# Fitting a nanobody to a surface of acids and aromatics

How can a binder cover exposed aromatic rings while satisfying the carboxylates and backbone groups around them? Burying nonpolar surface is favorable, but polar groups stripped of water need new partners. Our site poses this problem across helices and loops of a Mu-like prophage FluMu N-terminal domain-containing protein from Thalassospira.

Target: MATKKQSIVPTITLEGRDKKGERFVYLAGKSVEVLASEAKDLIDKKQAVAASDLEVSAQPSAPVVEPDPDIATVDQIFAVMENVAEEDFTADGRPKVEALEKLTGLEVTAKRRDAAWEKFVAAENAAGK

Starting nanobody: QVQLQESGGGLVQAGGSLRLSCAASGRPFHFYNMGWFRQAPGKEREFVAAVRGFGGSTYYADSVKGRFTISRDNAKNTVFLQMNSLKPEDTAVYYCAGYVGNYVSTDPNDYAYWGKGTQVTVSS

The two are predicted to dock like this:
């Protein structure tokens, strides 16, 4: 006999009364611990997701969208920006996408390269002031 | 956090030459546009010369064109200012400065990192 609880994040605000008649309210988007049997029921009805699935799929994000693990995030590109070699910049002073793909081991889109570069420039100049 | 240190200043006769150096440390040097500024007593800090980080283009104030040459050695993290045909009006504290950007700026407020300066005195 197990009284295990599981953390879930409701997709809609859930309310009702327990067996003792006491009112409960589980707010949409707020993690809550419930009995494992109740968590299974809510997940099966698509009224909640397991909190562990959120932790696995996205460290900070809400809404829950699984990133493509083969495509570098802005933060992953930013993390390697200082390692881009002198010869690996375009004529307009932006790091080459191909160099960033080698450094991250992931696909790098030009849009995310541009965003990471803007973040890097701001960080470099702010550190001096 | 880039640290910049100038050297090579001193006293020289009019018509003479000096070579200033600026050693950079702390961050990868090739990202940075590098510049030289100078400030004489009672005057505002003024742009002297700059070299772009990407492509290496050089830019000079009109008052020094043809006499001063800026260059950089990215392998040694160093920028240089060769000053020839020096005049008494070149007397100033010379500052090395740097920032990351797509365009060279002549405005000292755009530069994020500054050295402590080196004195150049040109006697007549």
């Amino acid at each position: 006999m197990a009284t295990k609880k599981q953390s879930i994040v409701p997709t809609i605000t859930l309310e009702g009364r327990d067996k003792k008649g006491e009112r409960f309210v589980y707010l949409a988007g707020k993690s809550v611990e419930v009995l494992a049997s109740e968590a299974k029921d809510l997940i099966d009805k698509k009224q909640a997701v397991a909190a562990s699935d959120l932790e696995v799929s996205a460290q900070p994000s809400a809404p829950v969208v699984e990133p493509d693990p083969d495509i570098a995030t802005v933060d992953q590109i930013f993390a390697v920006m200082e390692n881009v070699a002198e010869e690996d910049f375009t004529a307009d002073g932006r790091p080459k996408v191909e160099a960033l793909e080698k450094l991250t081991g992931l696909e790098v889109t030009a849009k995310r390269r541009d965003a990471a570069w803007e973040k890097f420039v701001a960080a470099e100049n702010a550190a001096g002031k | 956090q880039v640290q910049l240190q100038e050297s090579g200043g001193g006293l020289v006769q009019a018509g003479g030459s000096l070579r200033l150096s600026c050693a950079a440390s702390g961050r990868p040097f090739h990202f940075y546009n590098m510049g030289w500024f100078r400030q004489a007593p009672g005057k505002e800090r003024e742009f002297v010369a700059a070299v772009r980080g990407f492509g290496g283009s050089t830019y000079y104030a009109d008052s020094v064109k043809g006499r001063f040459t800026i260059s950089r050695d990215n392998a040694k993290n160093t920028v240089f200012l060769q000053m020839n045909s020096l005049k008494p009006e070149d007397t100033a504290v010379y500052y090395c400065a740097g920032y990351v950007g797509n365009y060279v700026s002549t405005d000292p407020n755009d530069y994020a990192y500054w050295g402590k300066g080196t004195q150049v005195t040109v006697s007549s």

Every structure and binding change here is a computational prediction, not an experimental observation. Numbering is sequential along each chain, rather than by an antibody scheme. Mutations are always in the binder, and each mutant is compared with the baseline, the best design so far.

## 1. H30E and Y113M

His30 in CDR1 hydrogen-bonds to the backbone of target Val84 and rests against Ala85 and Glu86. Tyr113 in CDR3 bonds to the backbone of target Glu124 and Gly128.

Predicted affinity falls sharply, and no reliable pose emerges. Glutamate may be repelled by target Glu86, while methionine cannot replace tyrosine's hydrogen bonds.

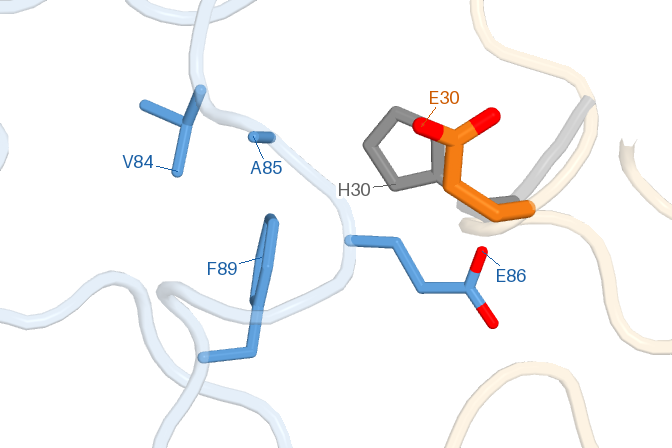
H30E overlaid on the baseline pose near target Val84 and Glu86, with the old side chain gray, the new orange and target residues blue. Throughout, dashed lines are the polar contacts of just the one model drawn; the text counts only contacts that most of the models share.

## 2. R52I and Y113H

Arg52 in CDR2 only grazes target Ala91 and Asp92. Tyr113, besides its hydrogen bonds, lies against target Ala127 and Gly128.

The pair is predicted to be helpful and becomes the baseline. Ile52 makes no lasting contact, while His113 keeps the packing and the bond to target Glu124. Elsewhere, binder Tyr32 gains packing against target Glu124, and binder Phe54 against Asp92, so a subtle reseating may explain the gain.

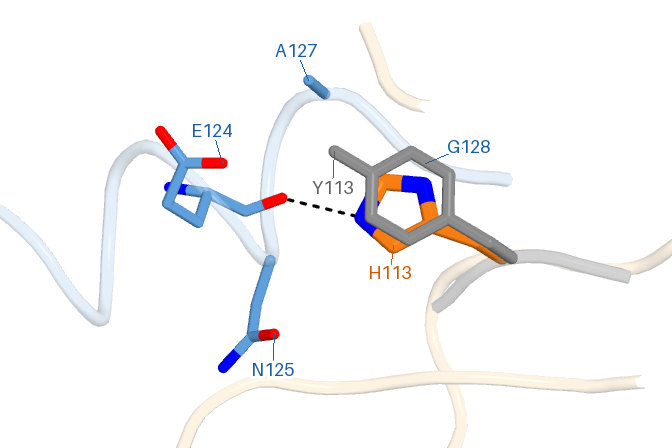
Y113H beside target Glu124, Ala127 and Gly128.

## 3. F31V and Y99R

Phe31 in CDR1 nestles among target Glu82, Phe89, Trp117 and Phe120. Tyr99 in CDR3 brushes target Asn125.

This mutant is predicted to bind far worse and cannot be placed with confidence. Valine is probably too short to span the aromatic cluster, though the new arginine may also contribute.

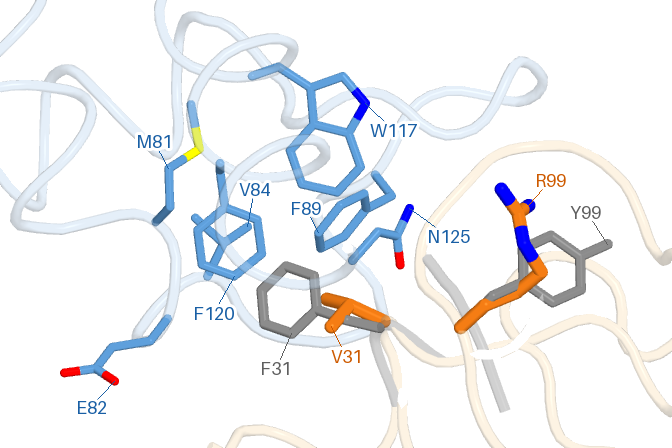
F31V and Y99R with target Phe89, Trp117, Phe120 and Asn125.

## 4. F31R, F54Y, Y99G and V100Y

Phe31 fills the aromatic cluster, Phe54 covers the target loop from Thr90 to Gly93, and Tyr99 skims target Asn125. Val100 sits against target Trp117, Val121 and Glu124.

These mutations are expected to reduce affinity greatly, and the pose is uncertain. Burying arginine's charge or crowding the valine site could each be costly.

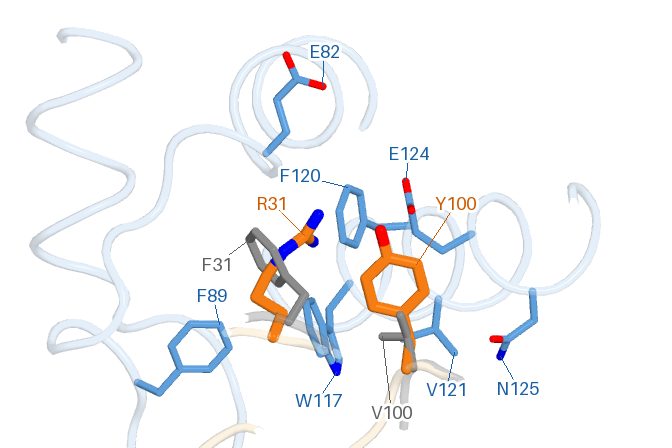
V100Y and F31R overlaid on the baseline pose near target Phe89, Trp117 and Val121.

## 5. R27N and Y32H

In CDR1, Arg27 forms salt bridges with target Glu82 and Glu124, and Tyr32 hydrogen-bonds to that same Glu124.

The combination is predicted to be very harmful, leaving no trustworthy pose. Asparagine has no charge and histidine lacks tyrosine's reach, so the carboxylates plausibly lose their partners.

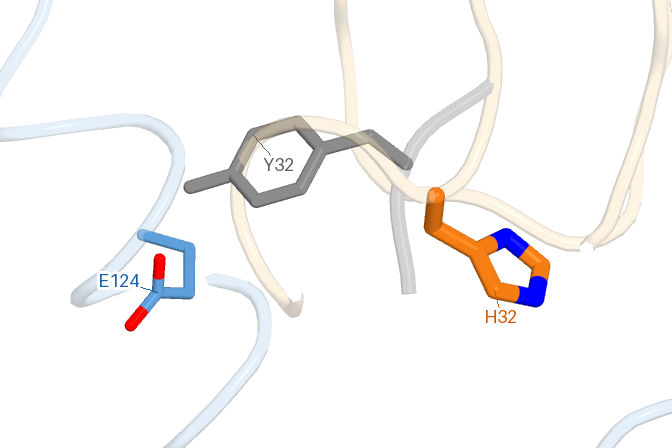
Y32H overlaid on the baseline pose beside target Glu124.

## 6. F31G, Y32W, V100S and Y111N

Phe31 and Val100 share target Trp117, Tyr32 bonds to target Glu124, and Tyr111 lightly touches target Lys129.

A steep fall in affinity is predicted, with no dependable binding geometry. Glycine and serine remove much of the nonpolar surface that covered the tryptophan, a likely cause among several.

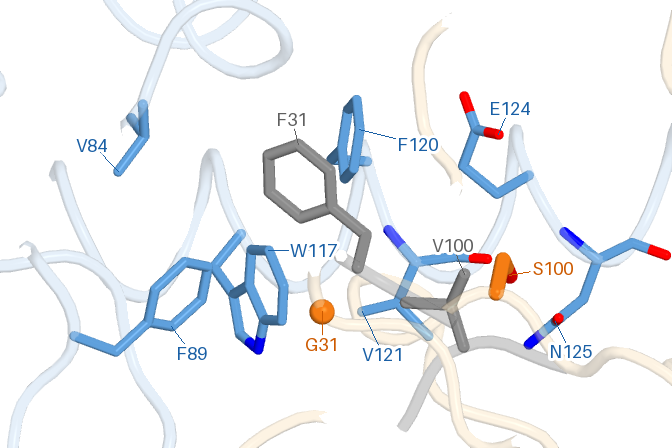
F31G and V100S overlaid on the baseline pose near target Phe89, Trp117 and Val121.

## 7. F31V and F54G

Phe31 meets the target's aromatic cluster, while Phe54 lies along target Thr90 to Gly93.

The mutant is predicted to bind much worse. Val31 still reaches target Phe89 and Trp117 but misses Glu82 and Phe120, and Gly54 has no steady contact. Removing both rings probably leaves too little surface buried.

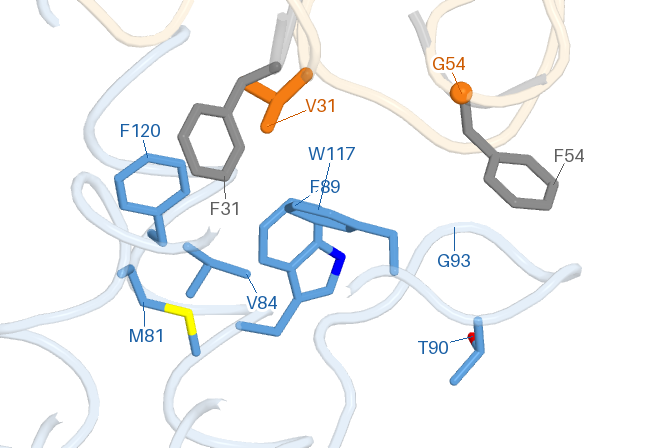
F31V and F54G with target Phe89, Gly93, Trp117 and Phe120.

## 8. R27Y, V100R, N102S and A112G

Arg27 pairs with the target's glutamates, and Val100 packs against its helix at Trp117 and Val121. In CDR3, Asn102 bonds to the backbone of target Asp92, and Ala112 contacts target Asn125.

Predicted affinity drops greatly, and the complex has no well-defined arrangement. A positive charge leaves an acidic neighborhood and another enters a largely nonpolar one, both probably unfavorable.

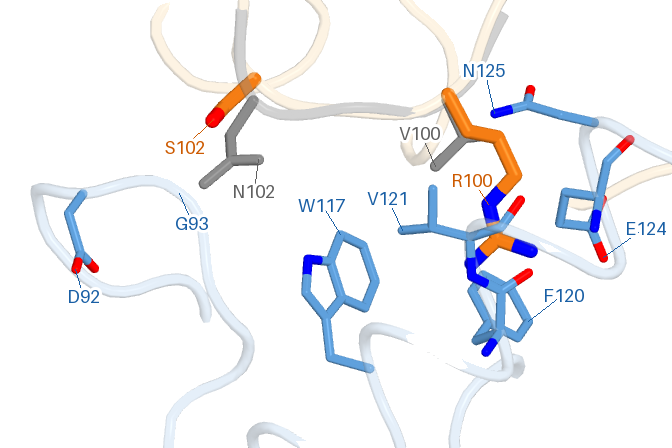
V100R and N102S overlaid on the baseline pose near target Asp92, Trp117 and Val121.

## 9. F54H and Y99F

Phe54 spans target Thr90 to Gly93, and Tyr99 makes only glancing contact with target Asn125.

The pair is expected to enhance affinity and is carried forward. His54 now packs against target Phe89 and Gly93, while Phe99 remains marginal. A smaller, more polar ring may suit this loop, but the two effects cannot be separated.

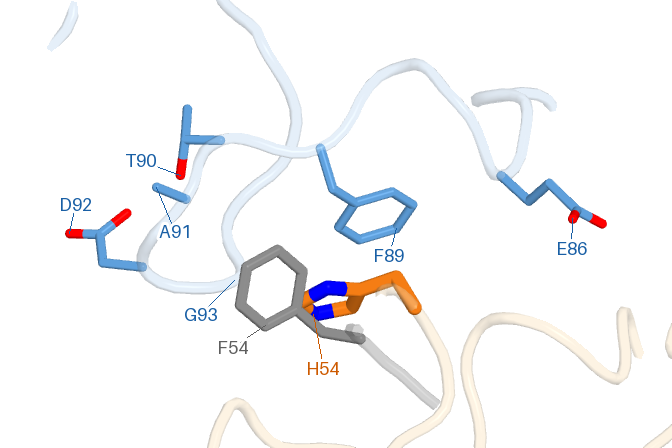
F54H beside the target loop from Phe89 to Gly93.

## 10. F31R, Y32V, N102Y and A112L

Phe31 occupies the aromatic cluster, and Tyr32 bonds to target Glu124. Asn102 engages target Asp92 and Gly93, while Ala112 touches target Asn125 and makes a backbone bond with Lys129.

The set is predicted to be severely harmful, and no convincing pose results. Arginine again confronts nonpolar rings, and valine cannot hydrogen-bond to a carboxylate, so several losses may add up.

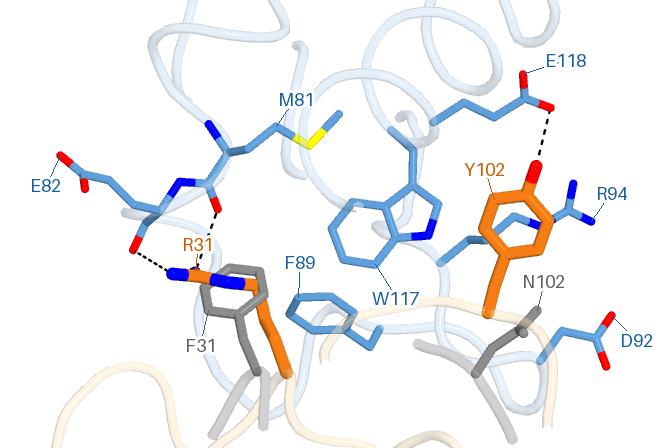
F31R and N102Y with target Phe89, Asp92 and Trp117.

## 11. F31Y, Y32N, V100I and H113F

Phe31 and Val100 contact target Trp117. Tyr32 bonds to the side chain of target Glu124, and His113 to its backbone.

Predicted affinity falls a long way, with the pose unresolved. F31Y and V100I look conservative but could crowd a snug fit. Meanwhile, asparagine may not reach target Glu124, and phenylalanine offers it no donor.

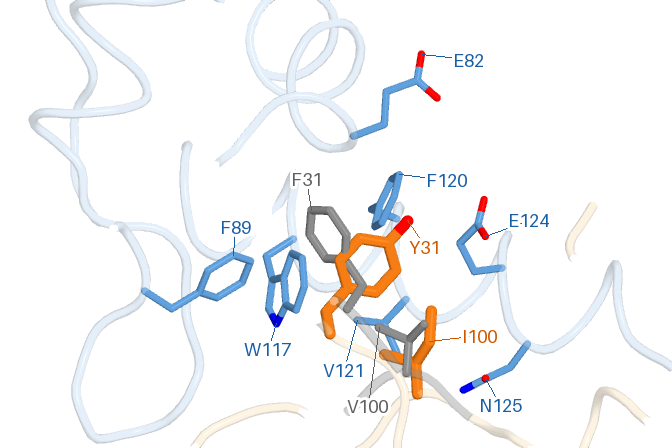
F31Y and V100I with target Phe89, Trp117, Phe120 and Val121.

## 12. R27K, P28V, F31S and N102G

Arg27 bridges target Glu82 and Glu124, and Pro28 leans on that Glu82. Phe31 sits in the cluster, and Asn102 bonds to target Asp92.

Much worse binding is predicted. Val28 reaches target Glu82 and Phe120, but Lys27 only grazes Glu82, Ser31 scarcely meets the rings, and Gly102 loses contact. Charge alone may not replace arginine's broad guanidinium group.

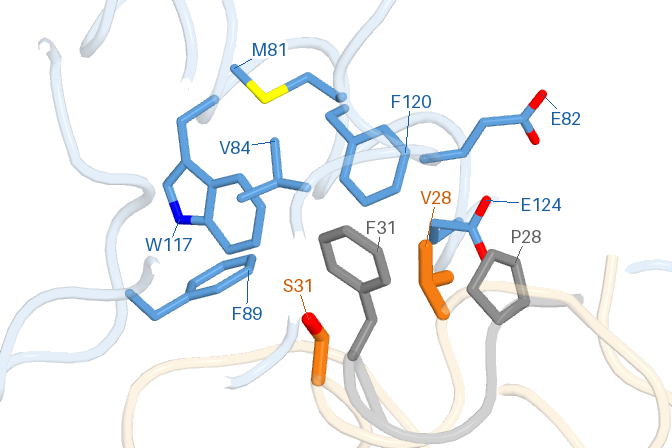
F31S and P28V with target Glu82, Phe89, Trp117 and Phe120.

## 13. I52R, V104P, T106S and H113Y

Ile52, Val104 and Thr106 have no steady target contacts. His113 bonds to the backbone of target Glu124.

Predicted affinity rises, making this the baseline. The restored Arg52 bonds to the backbone of target Ala91, and Tyr113 regains its bond to target Gly128. Binder Asn102 adds a bond to target Trp117 and binder Tyr103 packs on Asp92, although some packing elsewhere is lost.

Pro104 and Ser106 make no lasting contact, but proline may stiffen CDR3 helpfully. Since both mutations of mutant 2 are reversed here, their value may depend on context.

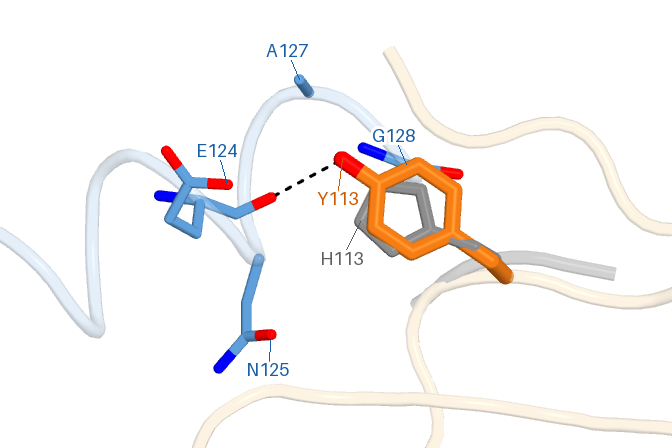
H113Y beside target Glu124, Ala127 and Gly128.

## 14. H30K and Y111F

His30 bonds to the backbone of target Val84 and packs against Ala85, Glu86 and Phe89. Tyr111 brushes target Lys129.

These mutations are expected to reduce affinity substantially. Lys30 keeps the bond but packs only against target Glu86, Phe111 loses contact, and binder Asn102 loses its bond to target Asp92. Histidine's flat shape may matter more than charge here.

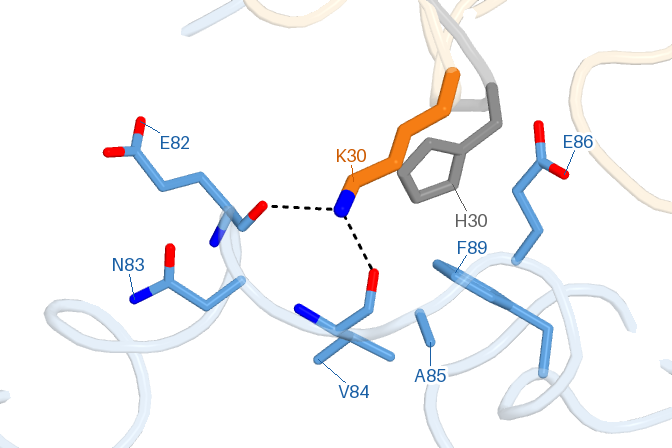
H30K beside target Val84, Ala85, Glu86 and Phe89.

## 15. F31A, R52Q, F99I and Y113G

Phe31 contacts the cluster, and Phe99 skims target Asn125. Arg52 bonds to target Ala91, and Tyr113 to target Glu124 and Gly128.

The mutant is predicted to bind far worse. Ala31 just grazes target Phe89, Ile99 stays marginal, and Gln52 and Gly113 disengage. Binder Asn102 and Tyr103 also release target Asp92, suggesting a widespread loosening.

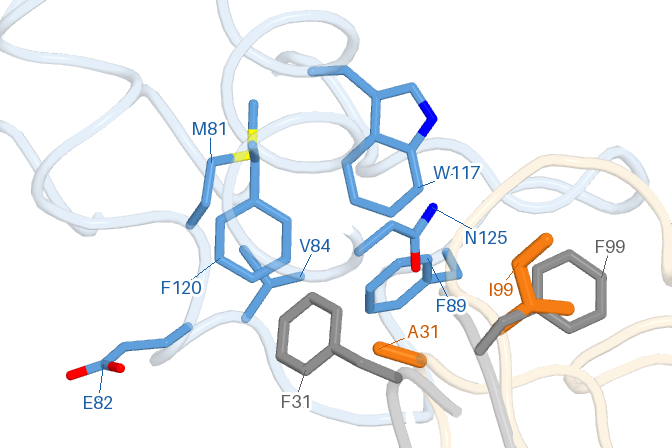
F31A and F99I with target Phe89, Trp117, Phe120 and Asn125.

## 16. H54P and N102P

His54 rests on target Phe89 and Gly93. Asn102 bonds to target Trp117 and the backbone of Asp92.

A large fall in affinity is predicted. Pro54 keeps the same partners, but Pro102 hardly touches target Asp92, and binder Tyr113 loses its bond to target Gly128. Proline cannot reproduce the amide's hydrogen bonds and may distort either loop.

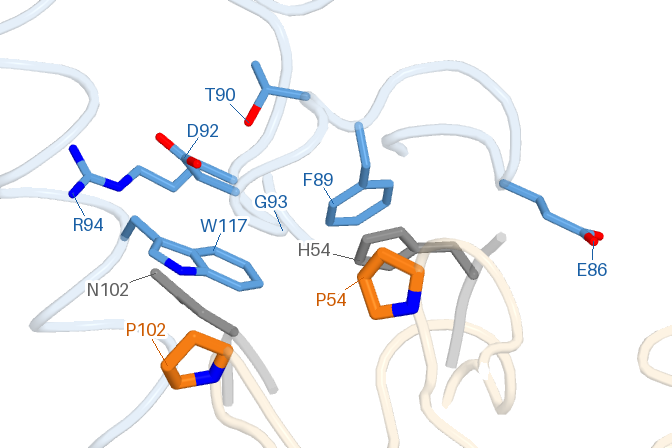
H54P and N102P with target Phe89, Asp92, Gly93 and Trp117.

## 17. F31L and N102T

Phe31 and Asn102 both meet target Trp117, the first by packing and the second by a hydrogen bond.

The pair is predicted to be strongly harmful. Leu31 retains target Phe89 and Phe120, Thr102 only brushes target Asp92, and neither holds the tryptophan. Keeping a residue's general character appears insufficient without its shape and reach.

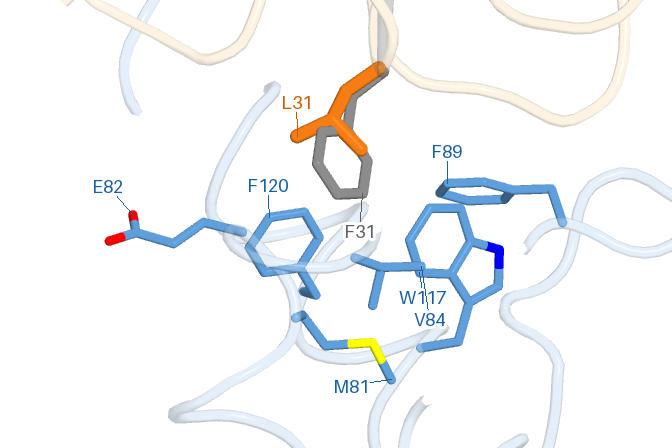
F31L among target Phe89, Trp117 and Phe120.

## 18. G53S and N102Y

Gly53 in CDR2 lightly touches target Glu86, while Asn102 links target Asp92 and Trp117.

This mutant is predicted to bind worse. Ser53 has no steady contact, and Tyr102 packs against target Asp92 without the amide's hydrogen bonds. Binder His30 gains a bond to the backbone of target Glu86, apparently too little to compensate.

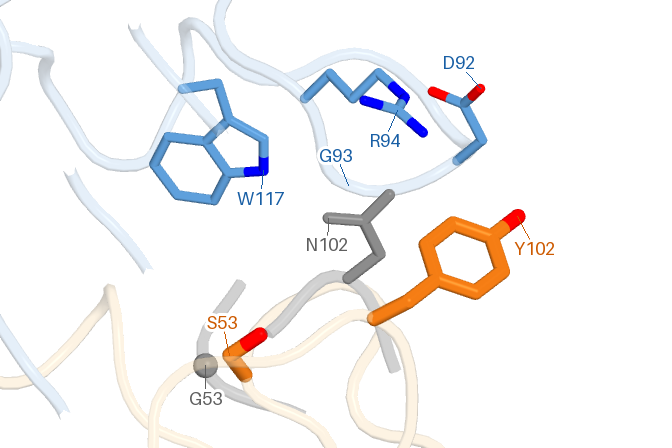
N102Y and G53S with target Asp92, Gly93 and Trp117.

## What the target asks of a binder

Mutant 13 is the best design, predicted to bind far better than the start and with a confident pose. Its net mutations are F54H, Y99F, V104P and T106S.

Final nanobody: QVQLQESGGGLVQAGGSLRLSCAASGRPFHFYNMGWFRQAPGKEREFVAAVRGHGGSTYYADSVKGRFTISRDNAKNTVFLQMNSLKPEDTAVYYCAGFVGNYPSSDPNDYAYWGKGTQVTVSS

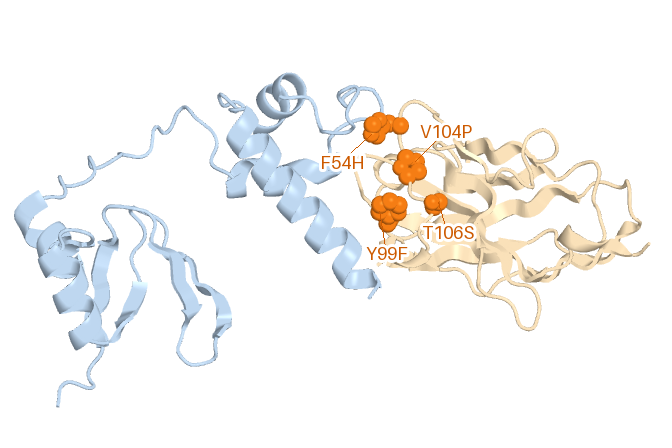
The final complex, target pale blue and binder pale orange, with side chains that differ from the start as orange spheres.

No mutation is tested alone, so each preference is an inference. The predictions favor Phe31 against target Phe89, Trp117 and Phe120, with compact Val100 beside target Trp117 and Val121. Around these, Arg27 and Tyr32 satisfy the target's glutamates, and Asn102 links target Asp92 to Trp117. Rings that can donate hydrogen bonds suit positions 30 (histidine) and 113 (tyrosine or histidine), facing target backbone. Histidine at 54 and proline at 104 accompany predicted gains, while position 52 accepts arginine or isoleucine.

The predictions argue against shrinking or charging Phe31 or Val100, replacing Arg27 or His30 even with lysine, and giving up the hydrogen bonds of Tyr32 and Asn102. They favor preserving this core and adjusting the loops around it.